# Substitutions in an antibody Fv against UPF0235 protein A3G50_00750

The binder covers a mixed surface on UPF0235 protein A3G50_00750, from the Parcubacteria group: the aromatic end of a helix, the strands beside it, and loops rich in charged side chains.

Target sequence: MKIFVKAKPNAKEEKVQKIDDNHYLVAVKEPPAQGKANRAIIEALATYFGMSSLRINIISGHISRNKIIVLLRKMSRRDKIS

The binder is an antibody Fv, made of heavy-chain and light-chain variable domains whose CDR loops face the target.

Starting design: VH: EVQLQQSGPVLVKPGASVKISCKASGYTSSTSVYHWVRQSNGKSLEWIGRIIVGLGDASYKHNFKDKASLTVDKSSSTAYMELHSLTSEDSAVYYCARNMFDYWGQGTTLTVSS VL: QAVVTQESALTTSPGETVTLTCRSSTGAVKTSNFANWVQEKPDHLFTGLIAGTSNRKPGVPARFSGSLIGDKAALTITGAQTEDEAIYFCALFYKNVWVFGGGTKLTVL

Folding the sequences together gives this model.
């Protein structure tokens, strides 16, 4: 499942705001340098959706404020065997 | 503004199963999350689980894993909770809530009595 | 099992500032616990007030604010009104589960 994130690093407070069906504003306190903001964005989204951060991947915009992020489906018992 | 309309009150005997519905008044997006919560005799709220529409998988509090089954029908904007092997201890008011608990259904009273 | 603890009851007066607290048995409440505040009014009317520690929902009066104070999550009502008489629940997120507090009955006299 794909979502579009506008990142706001160096914010005073953490915030996850749903803008529309698949667009999110994510503010984090961490600076944009060296992946710090990206890790914080993933953790904020993991909390927002109530899922493991391991299922949340930035697929585009690693160095951009405009990011494309994929939320991965939880692997079923059947999928693990196959 | 979103309204969540739940199915009506249910009276059943021990051992039964029931399915409670929660219909949203508008379009349900793939990123929508439906939570289920119960309140017993005016006590604290118990979180049962949640389902993320676009992912189709549910997550449950451990003690509800074998009690509840969550599904969602995106085309009808309706979330469902099936409760299994009911006992009198399951008598409560059951609520659905959307996303970060911002909108709540009116509740569904479940009475399990012999 | 994590336990979320709230004051059982608080009394305030119109125009006063009151703060409700939400304590975690696992330690200090952090932003990762994604503290939520929910109001229950008579006739089982539940509505969300605050999500993610401090994010007020659209349409919620500005007198309601959320924060972390010390080791607790807090809901502050600045200038309480008679219609604020209700039960207030907090919920904290722990990995994959939400845990609700026992609720605080706020009386406004």
């Amino acid at each position: 499942m794909k979502i579009f994130v506008k990142a706001k690093p160096n914010a005073k407070e953490e915030k996850v705001q749903k803008i529309d069906d698949n667009h999110y504003l994510v503010a984090v306190k961490e600076p944009p340098a060296q992946g710090k903001a990206n890790r914080a964005i993933i953790e904020a989204l993991a909390t927002y959706f109530g899922m493991s951060s391991l299922r949340i991947n930035i697929i585009s915009g690693h160095i951009s404020r405009n990011k494309i992020i994929v939320l991965l489906r939880k692997m079923s018992r059947r999928d693990k065997i196959s | 503004e979103v309204q969540l309309q739940q199915s009506g009150p249910v009276l059943v005997k021990p051992g039964a199963s029931v399915k409670i519905s929660c219909k949203a008044s508008g379009y349900t997006s793939s990123t929508s999350v439906y939570h289920w919560v119960r309140q017993s005799n005016g006590k604290s709220l118990e979180w049962i689980g949640r389902i993320i529409v676009g992912l189709g998988d549910a997550s449950y509090k451990h003690n509800f894993k074998d009690k509840a089954s969550l599904t969602v029908d995106k085309s009808s904007s309706t979330a469902y909770m099936e409760l299994h092997s009911l006992t009198s201890e399951d008598s409560a008011v059951y609520y659905c809530a959307r996303n970060m608990f911002d909108y709540w259904g009116q509740g569904t009273t479940l009475t399990v009595s012999s | 099992q994590a336990v979320v603890t709230q004051e059982s009851a608080l009394t305030t007066s119109p125009g006063e500032t009151v703060t409700l607290t939400c304590r975690s048995s696992t330690g200090a409440v952090k932003t990762s616990n994604f503290a939520n505040w929910v109001q229950e009014k008579p006739d089982h009317l539940f509505t969300g007030l605050i999500a993610g520690t401090s994010n007020r929902k659209p349409g919620v009066p500005a007198r309601f604010s959320g924060s972390l104070i010390g080791d607790k999550a807090a809901l502050t009502i600045t200038g309480a009104q008679t219609e604020d008489e209700a039960i207030y629940f907090c919920a904290l997120f722990y990995k994959n589960v939400w845990v609700f507090g026992g609720g605080t009955k706020l009386t406004v006299l």

Structures and outcomes alike are computed rather than measured, with each effect drawn from a comparison of predicted interfaces. Residues are numbered sequentially along each chain, not by an antibody scheme. Every trial starts from the best design so far and is compared with it.

Trial 1. Heavy-chain T31G makes the binder hold the target no differently in the prediction, and is not kept. In CDR-H1, the threonine rests against target M1 and Y24 and hydrogen bonds to target K18, Y24 and the D21 backbone. Glycine only grazes this area, while light-chain N55 gains a hydrogen bond to the target E14 backbone. The threonine's bonds appear dispensable, or their loss is offset.

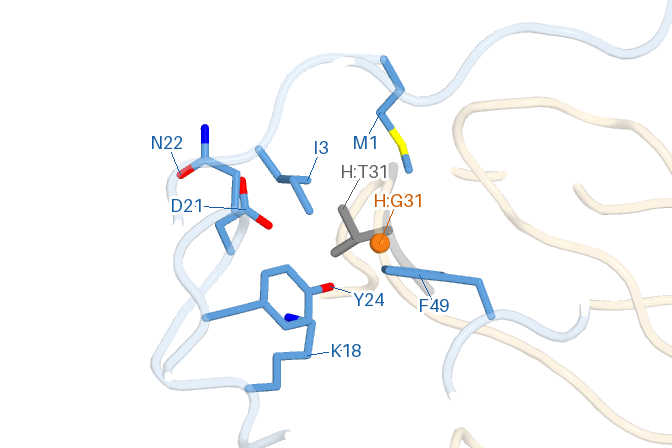
Heavy-chain T31G, with the old residue in gray, the new one in orange, and target residues including M1, K18, D21 and Y24 in blue. These views use one predicted model apiece and draw its polar contacts as dashes; only those that persist from model to model count as bonds in the text.

Trial 2. Heavy-chain S29A + R50F is flagged as probably far looser in predicted binding than the best design so far, and is dropped. The CDR-H1 serine hydrogen bonds to target K18. The CDR-H2 arginine bonds to the target G50 backbone, despite lying near the like charge of target R55. Neither new side chain can form such bonds, but the variant cannot be placed reliably and neither substitution can be blamed alone.

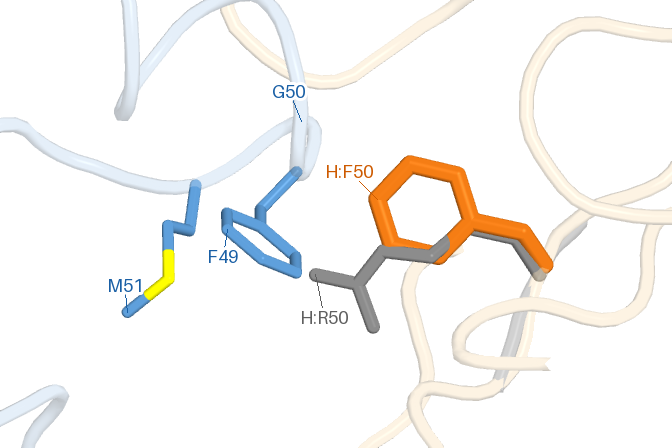
Heavy-chain R50F, laid onto the earlier design's pose, beside target F49, G50 and M51.

Trial 3. With heavy-chain L55W in place, predicted binding is weaker than for the best design so far, so leucine stays. This CDR-H2 residue nestles among target M1, M51, L71 and R73, a largely hydrophobic patch. Tryptophan may be too large and rigid for it, although the variant's docking is too uncertain to show this.

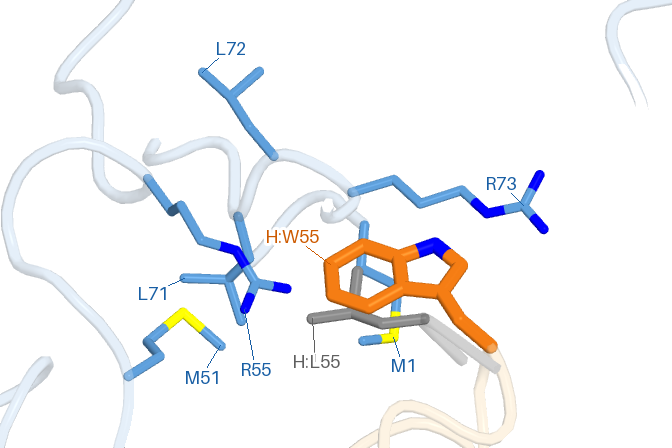
Heavy-chain L55W among target M1, M51, L71 and R73.

Trial 4. Light-chain S32K + F93W pushes predicted binding upward, and both substitutions are carried forward. In CDR-L1, lysine only brushes target T47, as serine does. In CDR-L3, tryptophan lies against target T47 and G50, just like phenylalanine. Elsewhere, the heavy-chain L55 backbone gains a hydrogen bond to target R73. The local contacts do not explain the gain, and neither substitution can take sole credit.

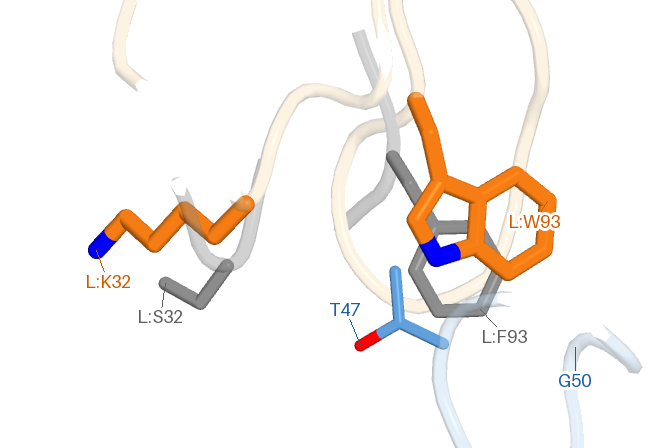
Light-chain S32K + F93W with target T47 and G50.

Trial 5. The call for heavy-chain S30W + S32F is that predicted binding is far down, and both serines stay. In CDR-H1, heavy-chain S30 rests on target M1 and heavy-chain S32 just reaches target K18. The variant has no dependable binding arrangement. Two large rings plausibly crowd this loop, though their effects cannot be separated.

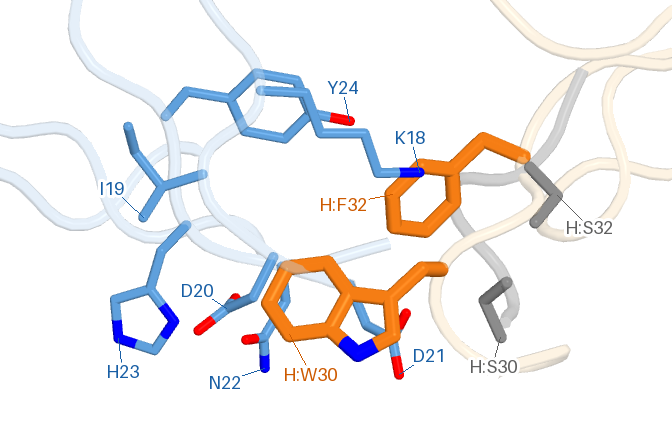
Heavy-chain S30W + S32F, laid onto the earlier design's pose, with the target stretch from K18 to Y24.

Trial 6. Heavy-chain S32D is predicted to make the Fv bind the target better, and joins the best design so far. Where serine makes only glancing contact with target K18, aspartate forms a salt bridge. Heavy-chain S29 also picks up a hydrogen bond to that lysine, while heavy-chain L55 loses contact with target M51. A short acidic side chain facing a positive charge is the likely source of the gain.

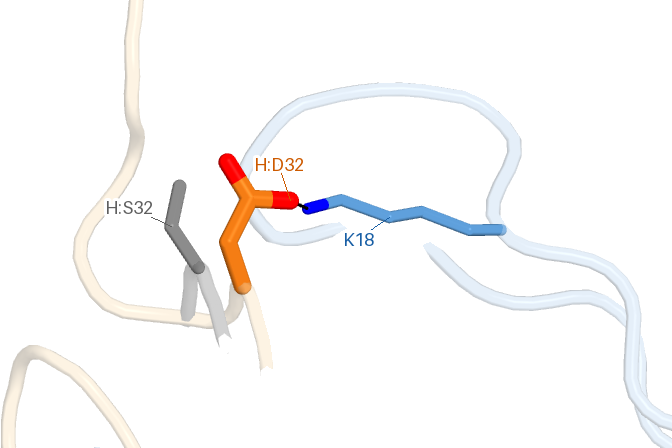
Heavy-chain S32D with target K18.

Trial 7. Light-chain N96R is flagged as probably indistinguishable from the best design so far in predicted binding, and is not kept. Neither asparagine nor arginine holds a consistent contact with the target from this CDR-L3 position, so the added charge seems to find no partner.

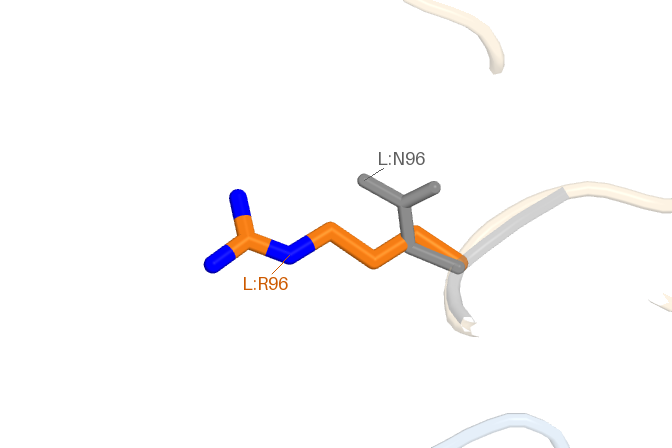
Light-chain N96R, with no target residue near enough to be drawn.

Trial 8. With heavy-chain D57N + light-chain T31L in place, modelled binding is far weaker, and the pair is dropped. In CDR-H2, the aspartate's salt bridge to target R55 gives way to faint contact with target R55 and R73. In CDR-L1, leucine keeps the threonine's contact with target E14 and also reaches target K29. The lost salt bridge is the more obvious suspect, but this trial alone cannot establish that.

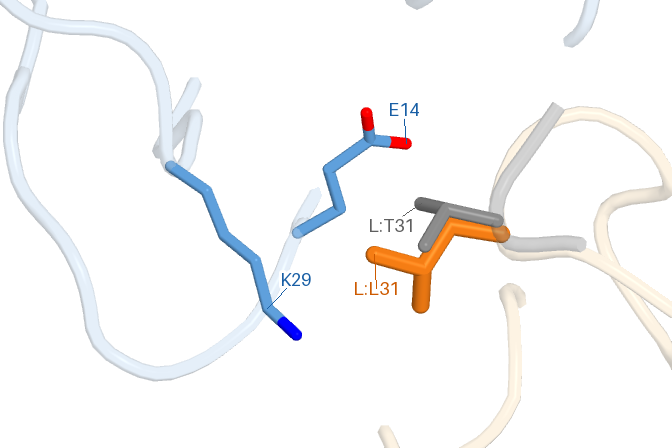
Light-chain T31L with target E14 and K29.

Trial 9. Basically, heavy-chain S30N leaves predicted binding where it is, and serine stays. In the best design so far, this serine only skims target M1, whereas asparagine settles against it. The closer contact apparently adds little, perhaps because a polar amide is an indifferent partner for methionine.

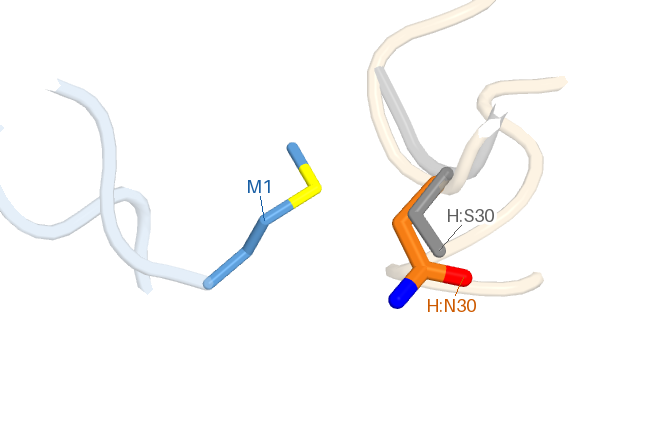
Heavy-chain S30N with target M1.

Trial 10. For heavy-chain T31W, the call is that computed binding is sharply down, so threonine stays. Tryptophan still lies against target M1 and D21, adds target N22, and hydrogen bonds to the target K2 backbone. It loses the bonds to target K18, Y24 and the D21 backbone. Since glycine gives up those same bonds without penalty, bulk is the likelier cause.

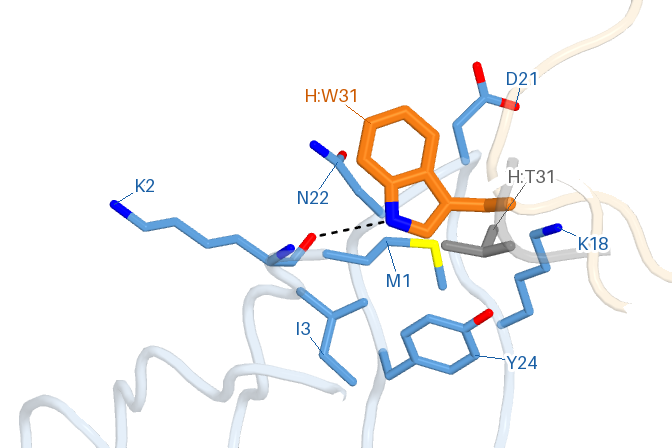
Heavy-chain T31W among target M1, K2, K18, D21, N22 and Y24.

Trial 11. Heavy-chain S30M + T31F is expected to make the Fv bind far worse, and is dropped. It replaces a serine that hardly meets target M1 and the threonine that bonds to target K18, D21 and Y24. No trustworthy placement emerges, so the new contacts are unknown. Crowding by phenylalanine would fit the tryptophan result, but methionine may contribute.

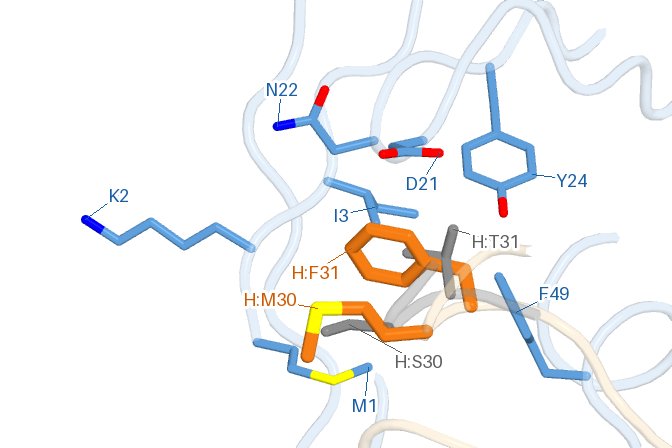
Heavy-chain S30M + T31F near target M1, D21, Y24 and F49.

Trial 12. Heavy-chain D57Y + light-chain S54E is flagged as probably much looser in the prediction, and is not kept. Tyrosine trades the salt bridge to target R55 for contact with target M51 and R73. In CDR-L2, glutamate replaces a hydrogen bond to target E13 with a close approach of like charges. Heavy-chain Y27 and S29 gain bonds to the target D21 backbone, evidently without compensating. Either substitution could account for the loss.

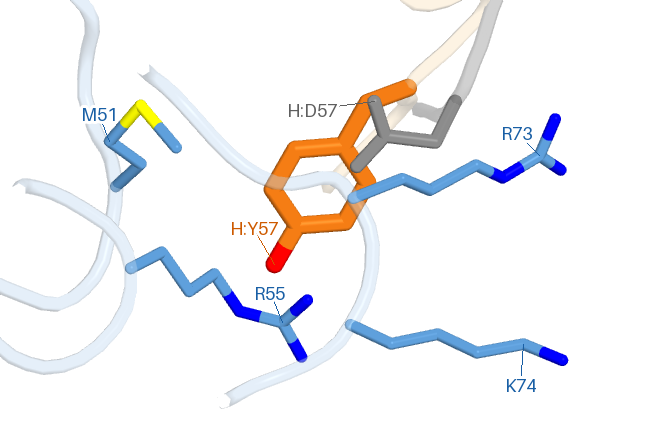
Heavy-chain D57Y with target M51, R55, R73 and K74.

Trial 13. With heavy-chain T31Y in place, predicted binding is far weaker than for the best design so far, and threonine again stays. The threonine fits among target M1, K18, D21 and Y24, whereas the tyrosine variant cannot be positioned with confidence. Keeping a hydroxyl does not seem to help when it comes on a large ring, which again suggests limited room.

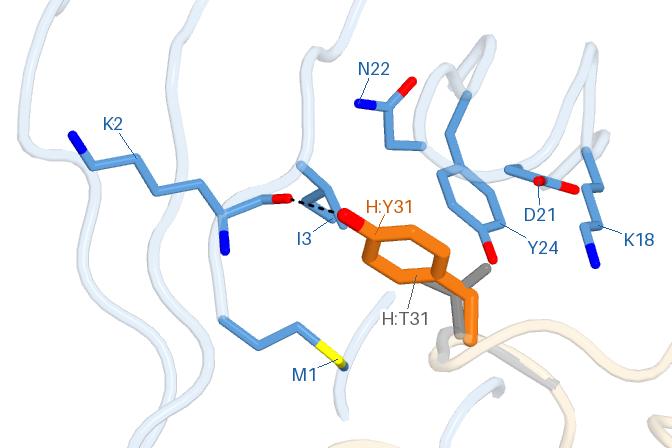
Heavy-chain T31Y among target M1, K18, D21 and Y24.

Trial 14. Heavy-chain D57N on its own pushes predicted binding steeply downward, so aspartate stays. The salt bridge to target R55 disappears, leaving only marginal contact with target R55 and R73. Asparagine is nearly the same size as aspartate but neutral, which points to charge as the important property. This substitution is enough for a loss like that of trial 8, although the effect of light-chain T31L alone remains unknown.

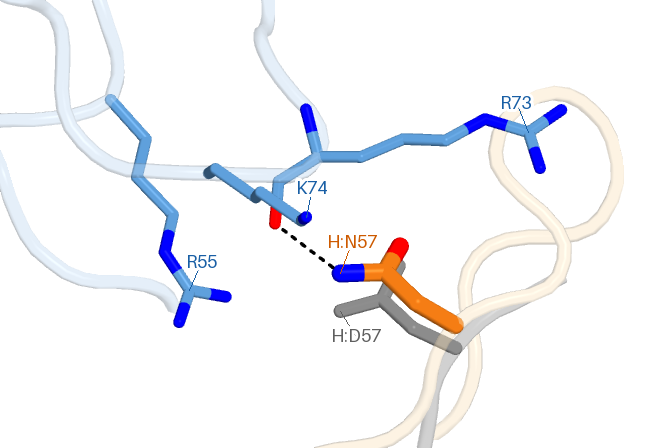
Heavy-chain D57N with target R55, R73 and K74.

Trial 15. The call for heavy-chain S30M + L55Y is that modelled binding is down, and the pair is dropped. Methionine sits more fully against target M1 than serine does. Tyrosine keeps the leucine's contact with target M1, reaches target R73, and hydrogen bonds to the backbones of target M1 and L71. Heavy-chain T31, meanwhile, no longer rests on target D21. The mostly added contacts do not explain the decline. A poorly fitting ring would agree with trial 3, but tyrosine is not tested alone.

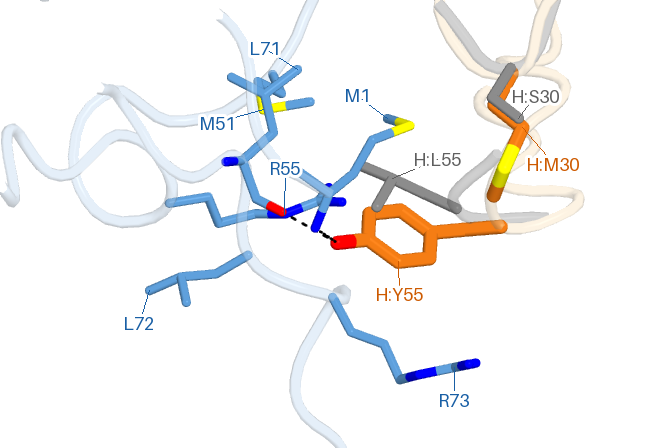
Heavy-chain S30M + L55Y with target M1, M51, L71 and R73.

Trial 16. Light-chain W93T is predicted to make the Fv bind better, and is carried forward. Tryptophan lies against target T47 and G50, while threonine only grazes target T47. Nearby, however, light-chain N96 now settles on target G50 and hydrogen bonds to the target M51 backbone. The smaller side chain plausibly lets CDR-L3 approach the loop that follows the target's helix.

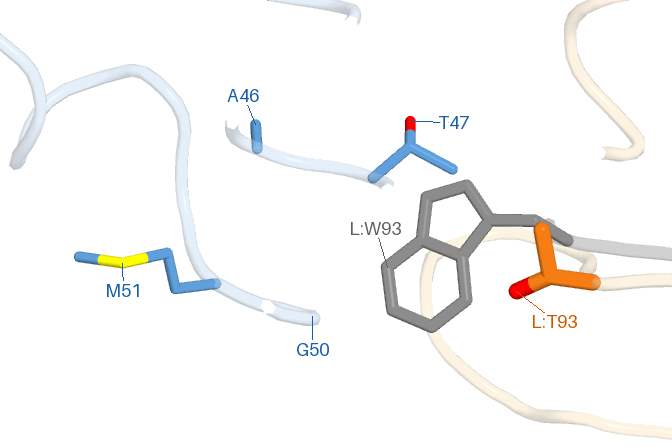
Light-chain W93T with target A46, T47, G50 and M51.

Trial 17. Light-chain N55E is flagged as probably looser in predicted binding than the best design so far, and is not kept. The CDR-L2 asparagine leans on target K15. Glutamate forms no salt bridge with that lysine and only brushes it and target Q17. Light-chain N96 also loses its bond to the target M51 backbone, although heavy-chain R50 gains contact with target G50 and light-chain T31 with target E13. The lost contacts seem to outweigh the new ones.

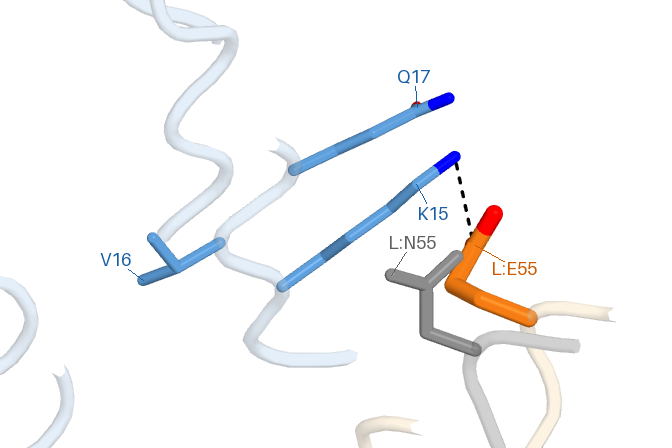
Light-chain N55E with target K15, V16 and Q17.

Trial 18. With light-chain N96R in place, now at a position that touches the target, predicted binding is about the same, and asparagine stays. Arginine keeps the contact with target G50 and extends along target M51 and S52, but gives up the hydrogen bond to the target M51 backbone. The broader contact and the lost bond may roughly cancel.

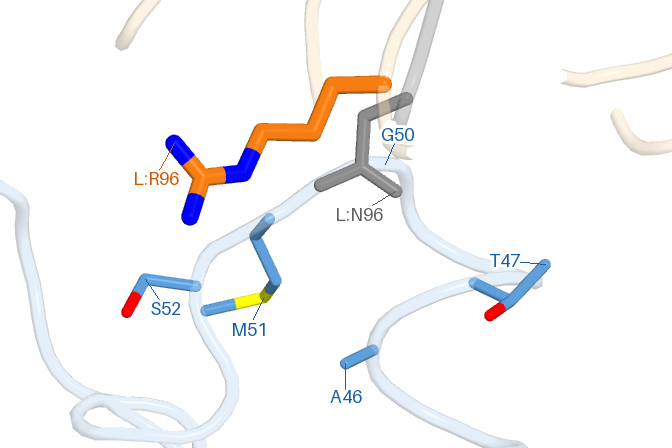
Light-chain N96R with target G50, M51 and S52.

The overall best is the design from trial 16, which is predicted to bind far better than the start and has a confidently modelled interface. It differs from the start by heavy-chain S32D + light-chain S32K + light-chain F93T, the last reached by way of tryptophan.

Final design: VH: EVQLQQSGPVLVKPGASVKISCKASGYTSSTDVYHWVRQSNGKSLEWIGRIIVGLGDASYKHNFKDKASLTVDKSSSTAYMELHSLTSEDSAVYYCARNMFDYWGQGTTLTVSS VL: QAVVTQESALTTSPGETVTLTCRSSTGAVKTKNFANWVQEKPDHLFTGLIAGTSNRKPGVPARFSGSLIGDKAALTITGAQTEDEAIYFCALTYKNVWVFGGGTKLTVL

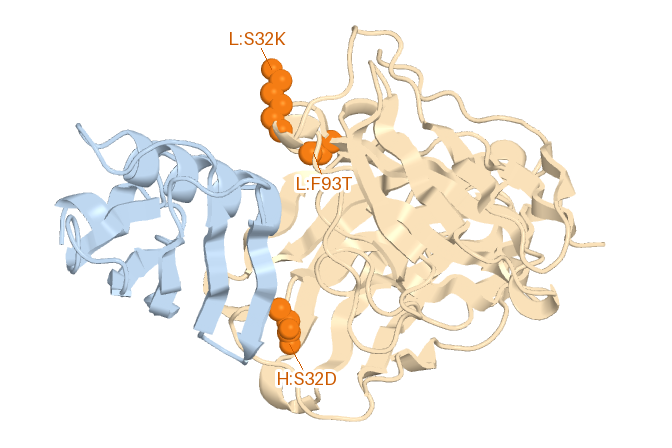
The whole final complex, with the target in pale blue, the binder in pale orange, and the side chains that differ from the start as orange spheres.

Against this target, the predictions favor short acidic side chains that form salt bridges: heavy-chain D57 with target R55, and heavy-chain D32 with target K18. Neutralizing the first is very costly, and introducing the second helps. Merely placing an acid near a lysine is not enough, as light-chain N55E suggests.

The nonpolar part of the modelled interface runs through heavy-chain V33 and I52 on target F49, and heavy-chain M100 and light-chain F34 on target Y48, though none of these is varied. Beside them, heavy-chain position 55 favors leucine over tryptophan on the patch around target M1, M51 and L71.

Elsewhere, the predictions favor compact residues. Heavy-chain position 31 accepts threonine or glycine. Light-chain position 93 does better with threonine than with tryptophan, apparently by bringing light-chain position 96 onto the target, where asparagine and arginine serve about equally. Light-chain K32 is retained, but its own contribution is unknown.

The clearest things to avoid are large aromatic residues at heavy-chain position 31 and loss of the charge at heavy-chain position 57. On the weaker evidence of paired substitutions, the predictions also favor keeping rings out of heavy-chain positions 30 and 32, preserving the hydrogen bonds of heavy-chain S29 and R50, and facing target E13 with a neutral donor such as light-chain S54 instead of another acid.